Biochemist: Which surface does this nanobody cover on its target, an HPt domain-containing protein from Saccharomycetaceae?

The target is: MISNIPTEVIDWSILNEIISMDEDDPEFSKMLIRQYIEQVTTTFNDIGNELDTTKDLNKLNSLGHFLKGSSATLGLQRIAWVCERIQNLGKKRSAGLDEGTVKDDQYYLDLIREALKEAKVEFILAKKELHDYYKTDF

The starting binder is: EVQLVESGGGVVQPGGSLRLSCAASGFTLSEYTVAWYRQAAGIERELIASIVFFFLTAYVDSVKGRFTISRDNSENTMYLQMNSLRAEDTGLYYCARFRLGPIKKTYWGQGTLVTVSS

Modelled complex:
């Protein structure tokens, strides 16, 4: 799969579908976004702690999967793109050199740490766009 | 075809617990946004809890910390664990299925009655 990072922070065609539920439940999309932000913040901390302590790549794969799925659901396509990389690195999947074919765990852990930094940047950008749209802090 | 069947309602004392079930048929529950709503007498139906995909859950403030929504994909069943029940939790509880899209048809169950009284 050829994968360029999406240009836009939010795929509004996706997020507008969720916002449309506000017609029936006026605070639905805000409630979901607040819960998402809380869960993502917790999960970023869990990834950081895992990288610093247990270093379990399977756990990091699972946390990356959660972040990718949750972000994609809200149309936060740049976060989802970066978190797919975390997910894949947790499974030792990368477009790496075939020298030796197998890398040790630390190679993947280092790449996950860099991807976590990128995900945090994209999270800040997404929160800013959401703030600008809703006129409220999340 | 698409069916949602609630069960587990009943009469309970304040402070008590109930677990509601929503058995889904005609679709795979994990592929949709699913939710619990409640309707008290004389009030419009209100969303109380939802699951979007596997991991993203949301609750209204009045139930947060007391109610837990969950899903068992092998049973194609959604649950609502209700703890520390209050008289104001009395009402008819519905499960619902959304689909993400511009305009979505919501499928409703028939509801299960929860009565919290001393």
């Amino acid at each position: 799969m050829i994968s360029n990072i999406p240009t836009e922070v939010i795929d509004w065609s996706i997020l507008n579908e969720i916002i449309s539920m506000d017609e029936d439940d006026p605070e639905f999309s805000k409630m979901l976004i607040r819960q998402y932000i809380e869960q993502v913040t917790t999960t970023f901390n869990d990834i950081g702690n895992e990288l610093d302590t247990t270093k379990d790549l399977n756990k990091l794969n699972s946390l990356g999967h959660f972040l990718k799925g949750s972000s994609a659901t809200l149309g936060l396509q740049r976060i989802a793109w970066v978190c797919e990389r975390i997910q894949n690195l947790g499974k030792k999947r990368s477009a790496g050199l075939d020298e030796g074919t197998v890398k040790d765990d630390q190679y993947y852990l280092d790449l996950i740490r860099e991807a976590l930094k990128e995900a945090k940047v994209e999270f800040i950008l997404a929160k800013k766009e959401l703030h600008d749209y809703y006129k409220t802090d999340f | 075809e698409v069916q949602l069947v609630e069960s587990g309602g009943g009469v309970v004392q304040p402070g008590g617990s109930l677990r509601l079930s929503c058995a889904a048929s005609g679709f795979t529950l994990s592929e949709y946004t699913v939710a619990w709503y409640r309707q008290a007498a004389g009030i419009e139906r209100e969303l109380i809890a939802s699951i979007v995909f596997f991991f993203l859950t949301a609750y209204v403030d009045s139930v947060k910390g007391r109610f837990t929504i969950s899903r068992d994909n092998s049973e194609n069943t959604m649950y609502l664990q209700m703890n520390s029940l209050r008289a104001e939790d009395t009402g008819l509880y519905y499960c619902a299925r959304f689909r993400l899209g511009p305009i979505k048809k919501t499928y409703w169950g028939q509801g299960t009655l929860v009565t919290v009284s001393s």

Structural biologist: It covers a mostly helical face, where hydrophobic side chains lie beside acidic and polar ones. Structures and binding outcomes alike are computed predictions, not measurements. Numbering is sequential along each chain, not by an antibody scheme. Each trial is compared with the best design so far, the reference.

Biochemist: In CDR3, Gly101 grazes the target's Glu17. What is the net effect of G101L?

Structural biologist: None is predicted, so the reference stays. Leucine rests against Glu17, but that contact apparently adds little.

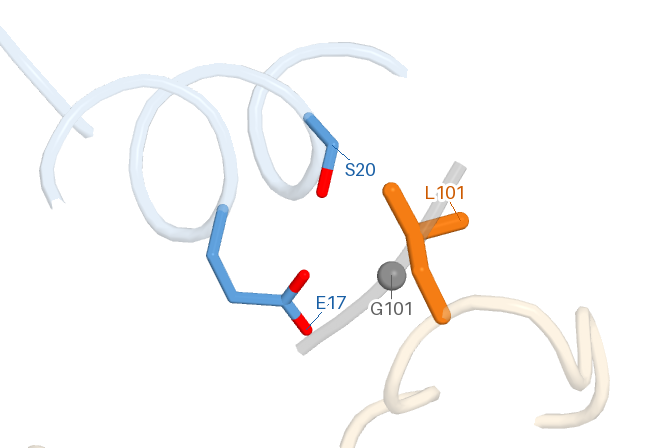
G101L near target Glu17 and Ser20, with the old binder laid onto the new pose, the old residue gray, the new orange and the target's blue. Each close-up shows one of several predicted models, with close polar atoms joined by dashes; some don't hold up in repeat predictions, and the text doesn't count them.

Biochemist: Tyr59 in CDR2 brushes target Met31 and Gln35. What follows from pairing Y59R with G101R, beside Glu17?

Structural biologist: Predicted binding weakens, and both are dropped. No reliable pose emerges to show which arginine is responsible.

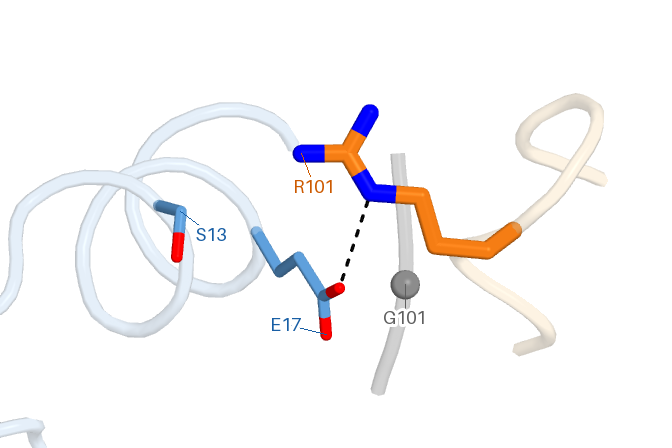
G101R beside target Ser13 and Glu17.

Biochemist: Also in CDR2, Leu56 nestles against target Leu32, Tyr36 and Leu74, while Ala58 skims Met31, Leu32 and Gln35. Does L56I with A58S compromise recognition?

Structural biologist: Yes, severely in the prediction, and the pose is uncertain. Isoleucine's earlier branch may fit poorly, or serine may be too polar here. Neither is kept.

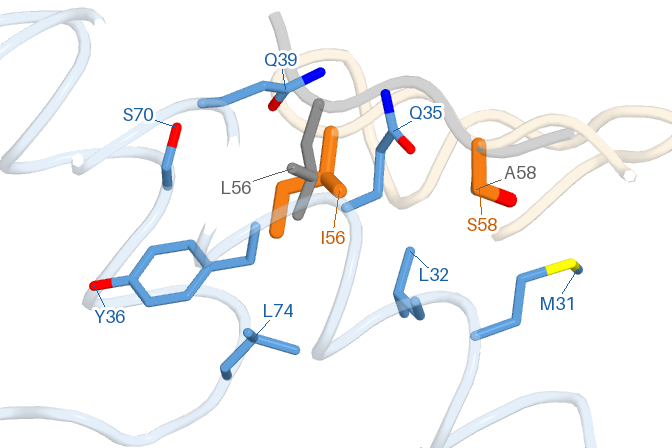
L56I and A58S among target Met31, Leu32, Tyr36 and Leu74.

Biochemist: Phe98 in CDR3 lies against target Met21 and Phe28. Would F98L outcompete the reference?

Structural biologist: Plausibly yes, by a large predicted margin, and it becomes the reference. Leu98 keeps only Met21, but binder Arg99 now reaches Met21 and the Ser20 backbone, and binder Leu100 meets Phe28. Binder Phe53 eases off target Thr73. The smaller side chain may let CDR3 settle closer.

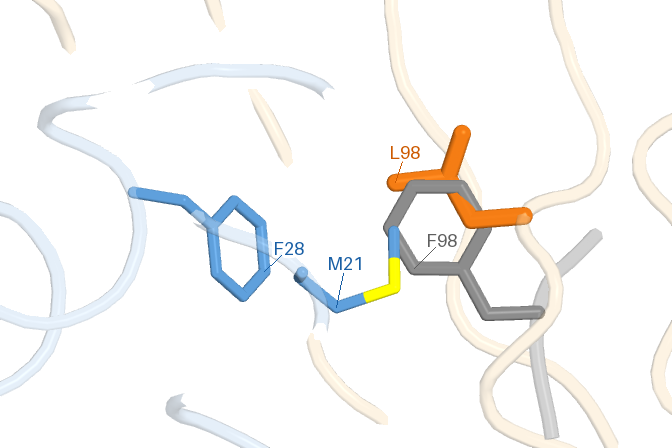
F98L beside target Met21 and Phe28.

Biochemist: Thr57 in CDR2 makes a backbone hydrogen bond to target Gln35. Does T57K lose affinity?

Structural biologist: No, predicted affinity is preserved, and the reference stands. Lysine only skims target Gln35 and Gln39, suggesting that the bond is dispensable.

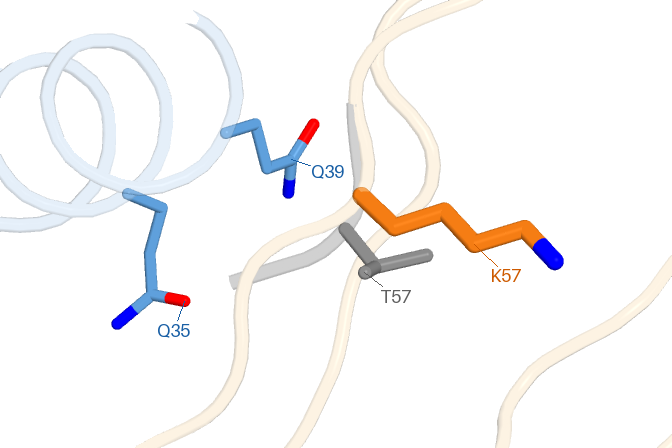
T57K near target Gln35 and Gln39.

Biochemist: Binder Leu56 now contacts target Leu32, Tyr36, Ser70, Thr73 and Leu74, while Tyr59 grazes Met31. What happens with L56D and Y59F?

Structural biologist: Binding is expected to deteriorate sharply, so both are discarded. There is no dependable pose, but burying aspartate's charge among hydrophobic residues is a likely cost.

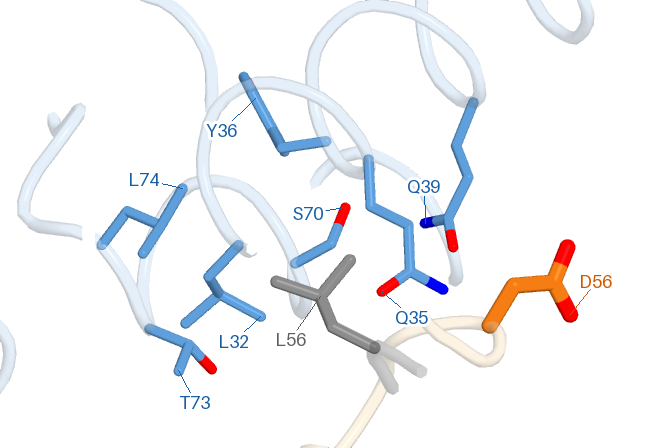
L56D among target Leu32, Tyr36, Ser70, Thr73 and Leu74.

Biochemist: Binder Ala58 now sits against target Met31 and Leu32. What is the net effect of A58L?

Structural biologist: A predicted gain, which is carried forward. Leucine keeps both contacts and reaches target Phe28, probably filling hydrophobic space that alanine leaves empty. Nearby, binder Tyr59 gains a backbone hydrogen bond to Gln35, and binder Val60 meets Met31.

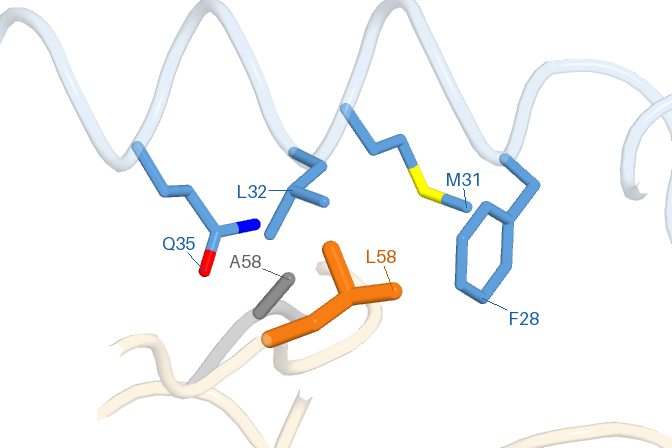
A58L beside target Phe28, Met31 and Leu32.

Biochemist: Binder Thr57 lightly touches target Leu32, Gln35 and Gln39. What consequence does T57R have?

Structural biologist: None for predicted binding, so threonine stays. Arg57 forms a backbone hydrogen bond to Gln39, yet, as with lysine, a long positive side chain seems to offer nothing extra.

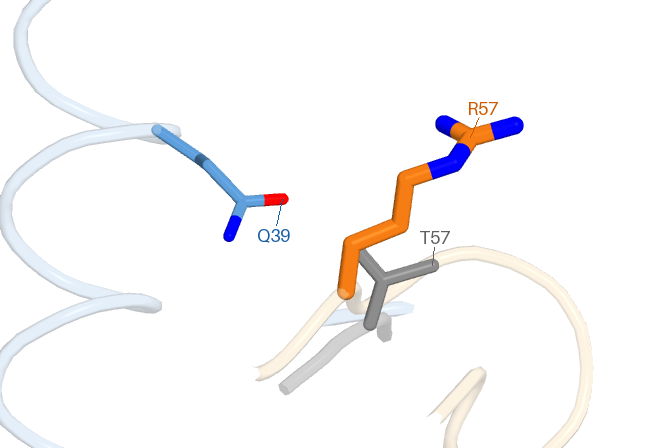
T57R near target Gln39.

Biochemist: In CDR2, Val52 contacts target Leu32, and Phe55 covers His65, Phe66, Gly69 and Ser70. Does V52P with F55Y compromise recognition?

Structural biologist: Yes, modelled recognition suffers greatly, and neither is kept. Pro52 retains Leu32, but Tyr55 holds only His65 and Phe66. Binder Phe54 picks up Gly69, and Leu56 trades Ser70 and Leu74 for target Gln39. Proline's rigid backbone or tyrosine's hydroxyl could be displacing the loop.

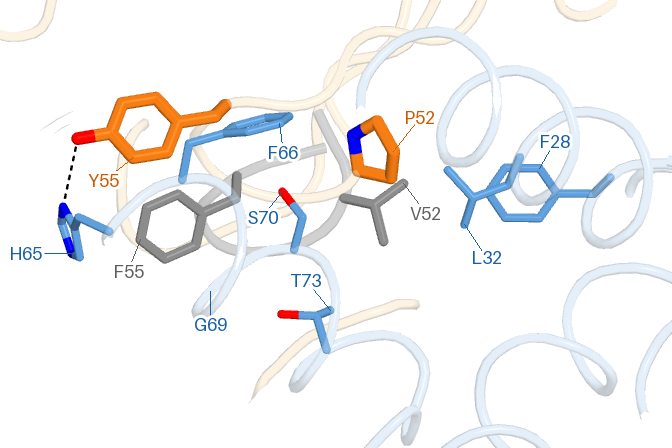
V52P and F55Y with target Leu32, His65, Phe66, Gly69 and Ser70.

Biochemist: Arg99 in CDR3 forms salt bridges with target Glu23 and Asp24, besides its Ser20 hydrogen bond and Met21 contact. Would R99M outcompete the reference?

Structural biologist: No, it is predicted to lose, so arginine stays. Methionine finds no lasting contact, probably because a neutral side chain cannot pair with that acidic patch.

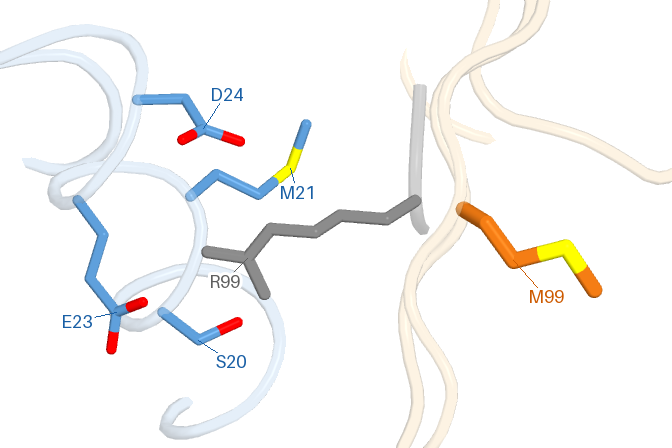
R99M near target Ser20, Met21, Glu23 and Asp24.

Biochemist: Binder Phe55 covers the patch around target Phe66, and Tyr59 has its backbone bond to Gln35. Does F55A with Y59F lose affinity?

Structural biologist: No, computed affinity holds, and the reference is unchanged. Ala55 touches only Phe66, but binder Phe54 takes over target His65, perhaps compensating. Phe59 keeps the backbone bond, which needs no hydroxyl.

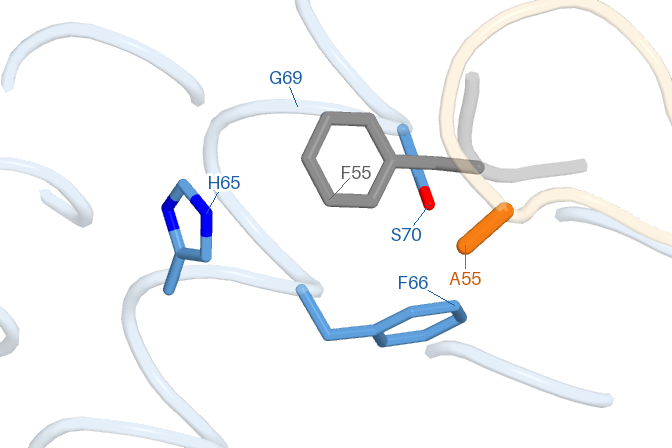
F55A beside target His65, Phe66, Gly69 and Ser70.

Biochemist: Leu100 in CDR3 lies against target Glu17, Ile18, Met21 and Phe28, while Thr57 skims Leu32, Gln35 and Gln39. What happens with T57R plus L100S?

Structural biologist: Predicted binding deteriorates, and the pair is dropped. Arg57 brushes the two glutamines, and Ser100 merely grazes Glu17. Binder Leu98 loses Met21, although binder Thr33, Val52 and Phe53 gain Met21, Phe28 and Ile18, respectively. Since T57R alone is neutral, the cost may come from serine in this setting or from the combination.

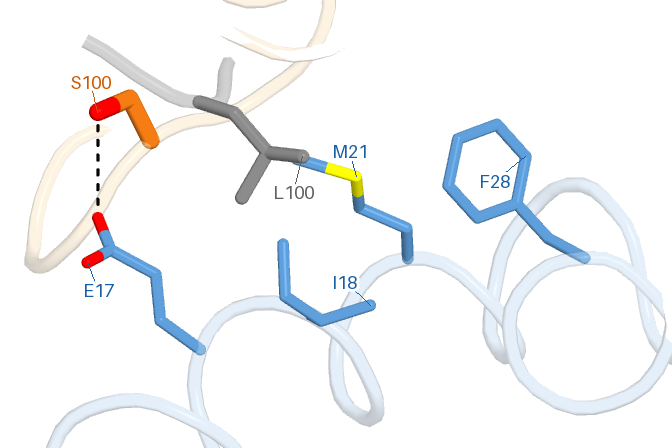
L100S near target Glu17, Ile18, Met21 and Phe28.

Biochemist: Back at Phe55, whose ring spans target His65, Phe66, Gly69 and Ser70, what is the net effect of F55L?

Structural biologist: No net change is predicted, so phenylalanine remains. Leucine keeps Phe66 and Gly69, while binder Leu100 loses Ile18. The aromatic ring appears optional.

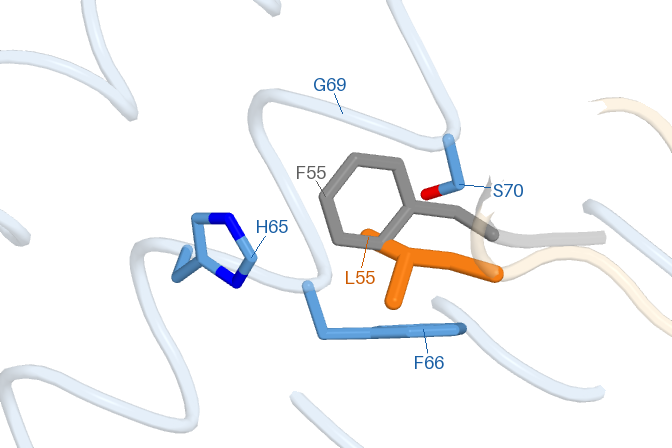
F55L beside target His65, Phe66, Gly69 and Ser70.

Biochemist: What consequence does L100G have, removing the side chain that meets target Glu17, Ile18, Met21 and Phe28?

Structural biologist: Modelled binding is unchanged, as is the reference. Glycine only brushes target Glu17, Ser20 and Met21. However, binder Thr33 reaches Met21, Val52 reaches Phe28, and Gly101 replaces Arg99 in hydrogen bonding to Ser20. These shifts may offset the lost packing.

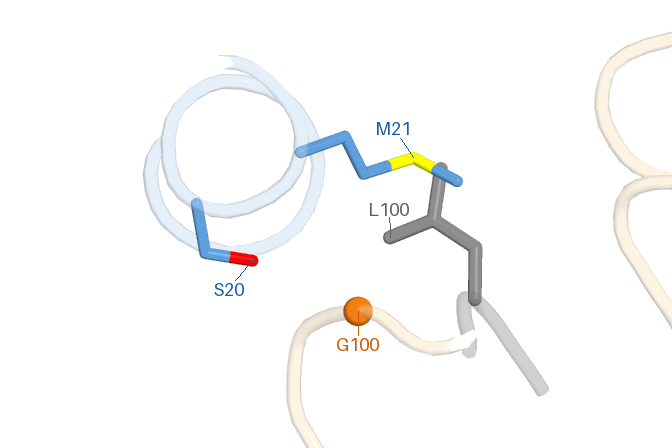
L100G near target Ser20 and Met21, with the old binder laid onto the new pose.

Biochemist: Phe53 in CDR2 hardly reaches target Thr73, and Leu100 still has those same partners. Does F53G with L100S compromise recognition?

Structural biologist: No, predicted recognition improves, and both mutations are kept. Gly53 grazes Thr73, and Ser100 grazes Glu17. Binder Thr33 and Val52 again pick up Met21 and Phe28. Arg99 leans on Glu23 but loses its Ser20 bond, and Phe55 leaves Ser70. Shedding a bulky, little-used ring might help the loops resettle, but F53G is never tried alone, and the contacts do not clearly explain the gain.

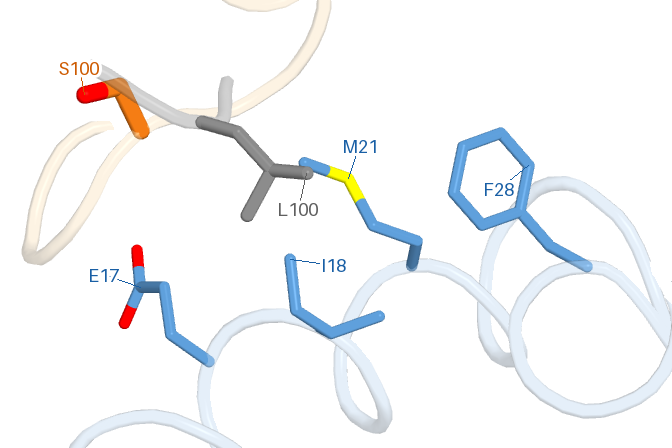
L100S with target Glu17, Ile18, Met21 and Phe28.

Biochemist: Which design ranks highest overall?

Structural biologist: The one carrying F53G, A58L, F98L and L100S. It is predicted to bind far better than the start, with a confidently modelled interface.

Its sequence is: EVQLVESGGGVVQPGGSLRLSCAASGFTLSEYTVAWYRQAAGIERELIASIVGFFLTLYVDSVKGRFTISRDNSENTMYLQMNSLRAEDTGLYYCARLRSGPIKKTYWGQGTLVTVSS

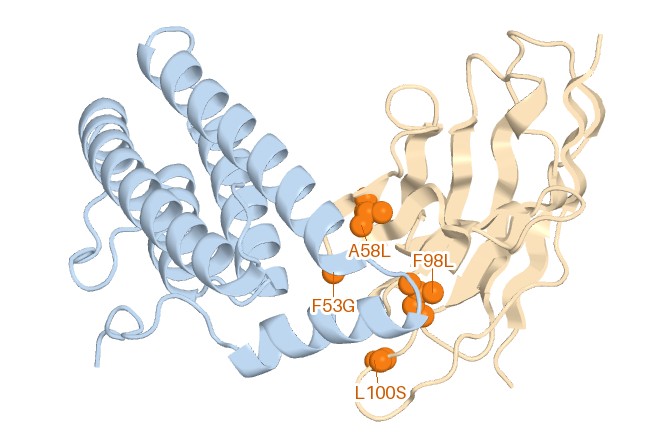
The final complex, with the target pale blue, the binder pale orange and side chains that differ from the start as orange spheres.

Biochemist: What does this target want from a binder?

Structural biologist: The predictions favor a hydrophobic center with charged edges. Binder Leu56 fits against target Leu32, Tyr36 and Leu74, while binder Val52 and Leu58 together cover Phe28, Met31 and Leu32. In CDR3, they favor leucine over phenylalanine at 98, and arginine at 99 facing target Glu23 and Asp24. Framework Tyr37, Leu47 and Lys64 meet target Asp25, Phe28 and Glu38, respectively, though no trial varies them.

Binder positions 55, 57 and 101 tolerate some substitutions, and small residues at 53 and 100 are favored as a pair. The changes to avoid are removing the charge at 99 and, judging only from paired mutations, disturbing Leu56, making 58 polar, combining Pro52 with Tyr55 or Arg57 with Ser100, and placing arginines at both 59 and 101.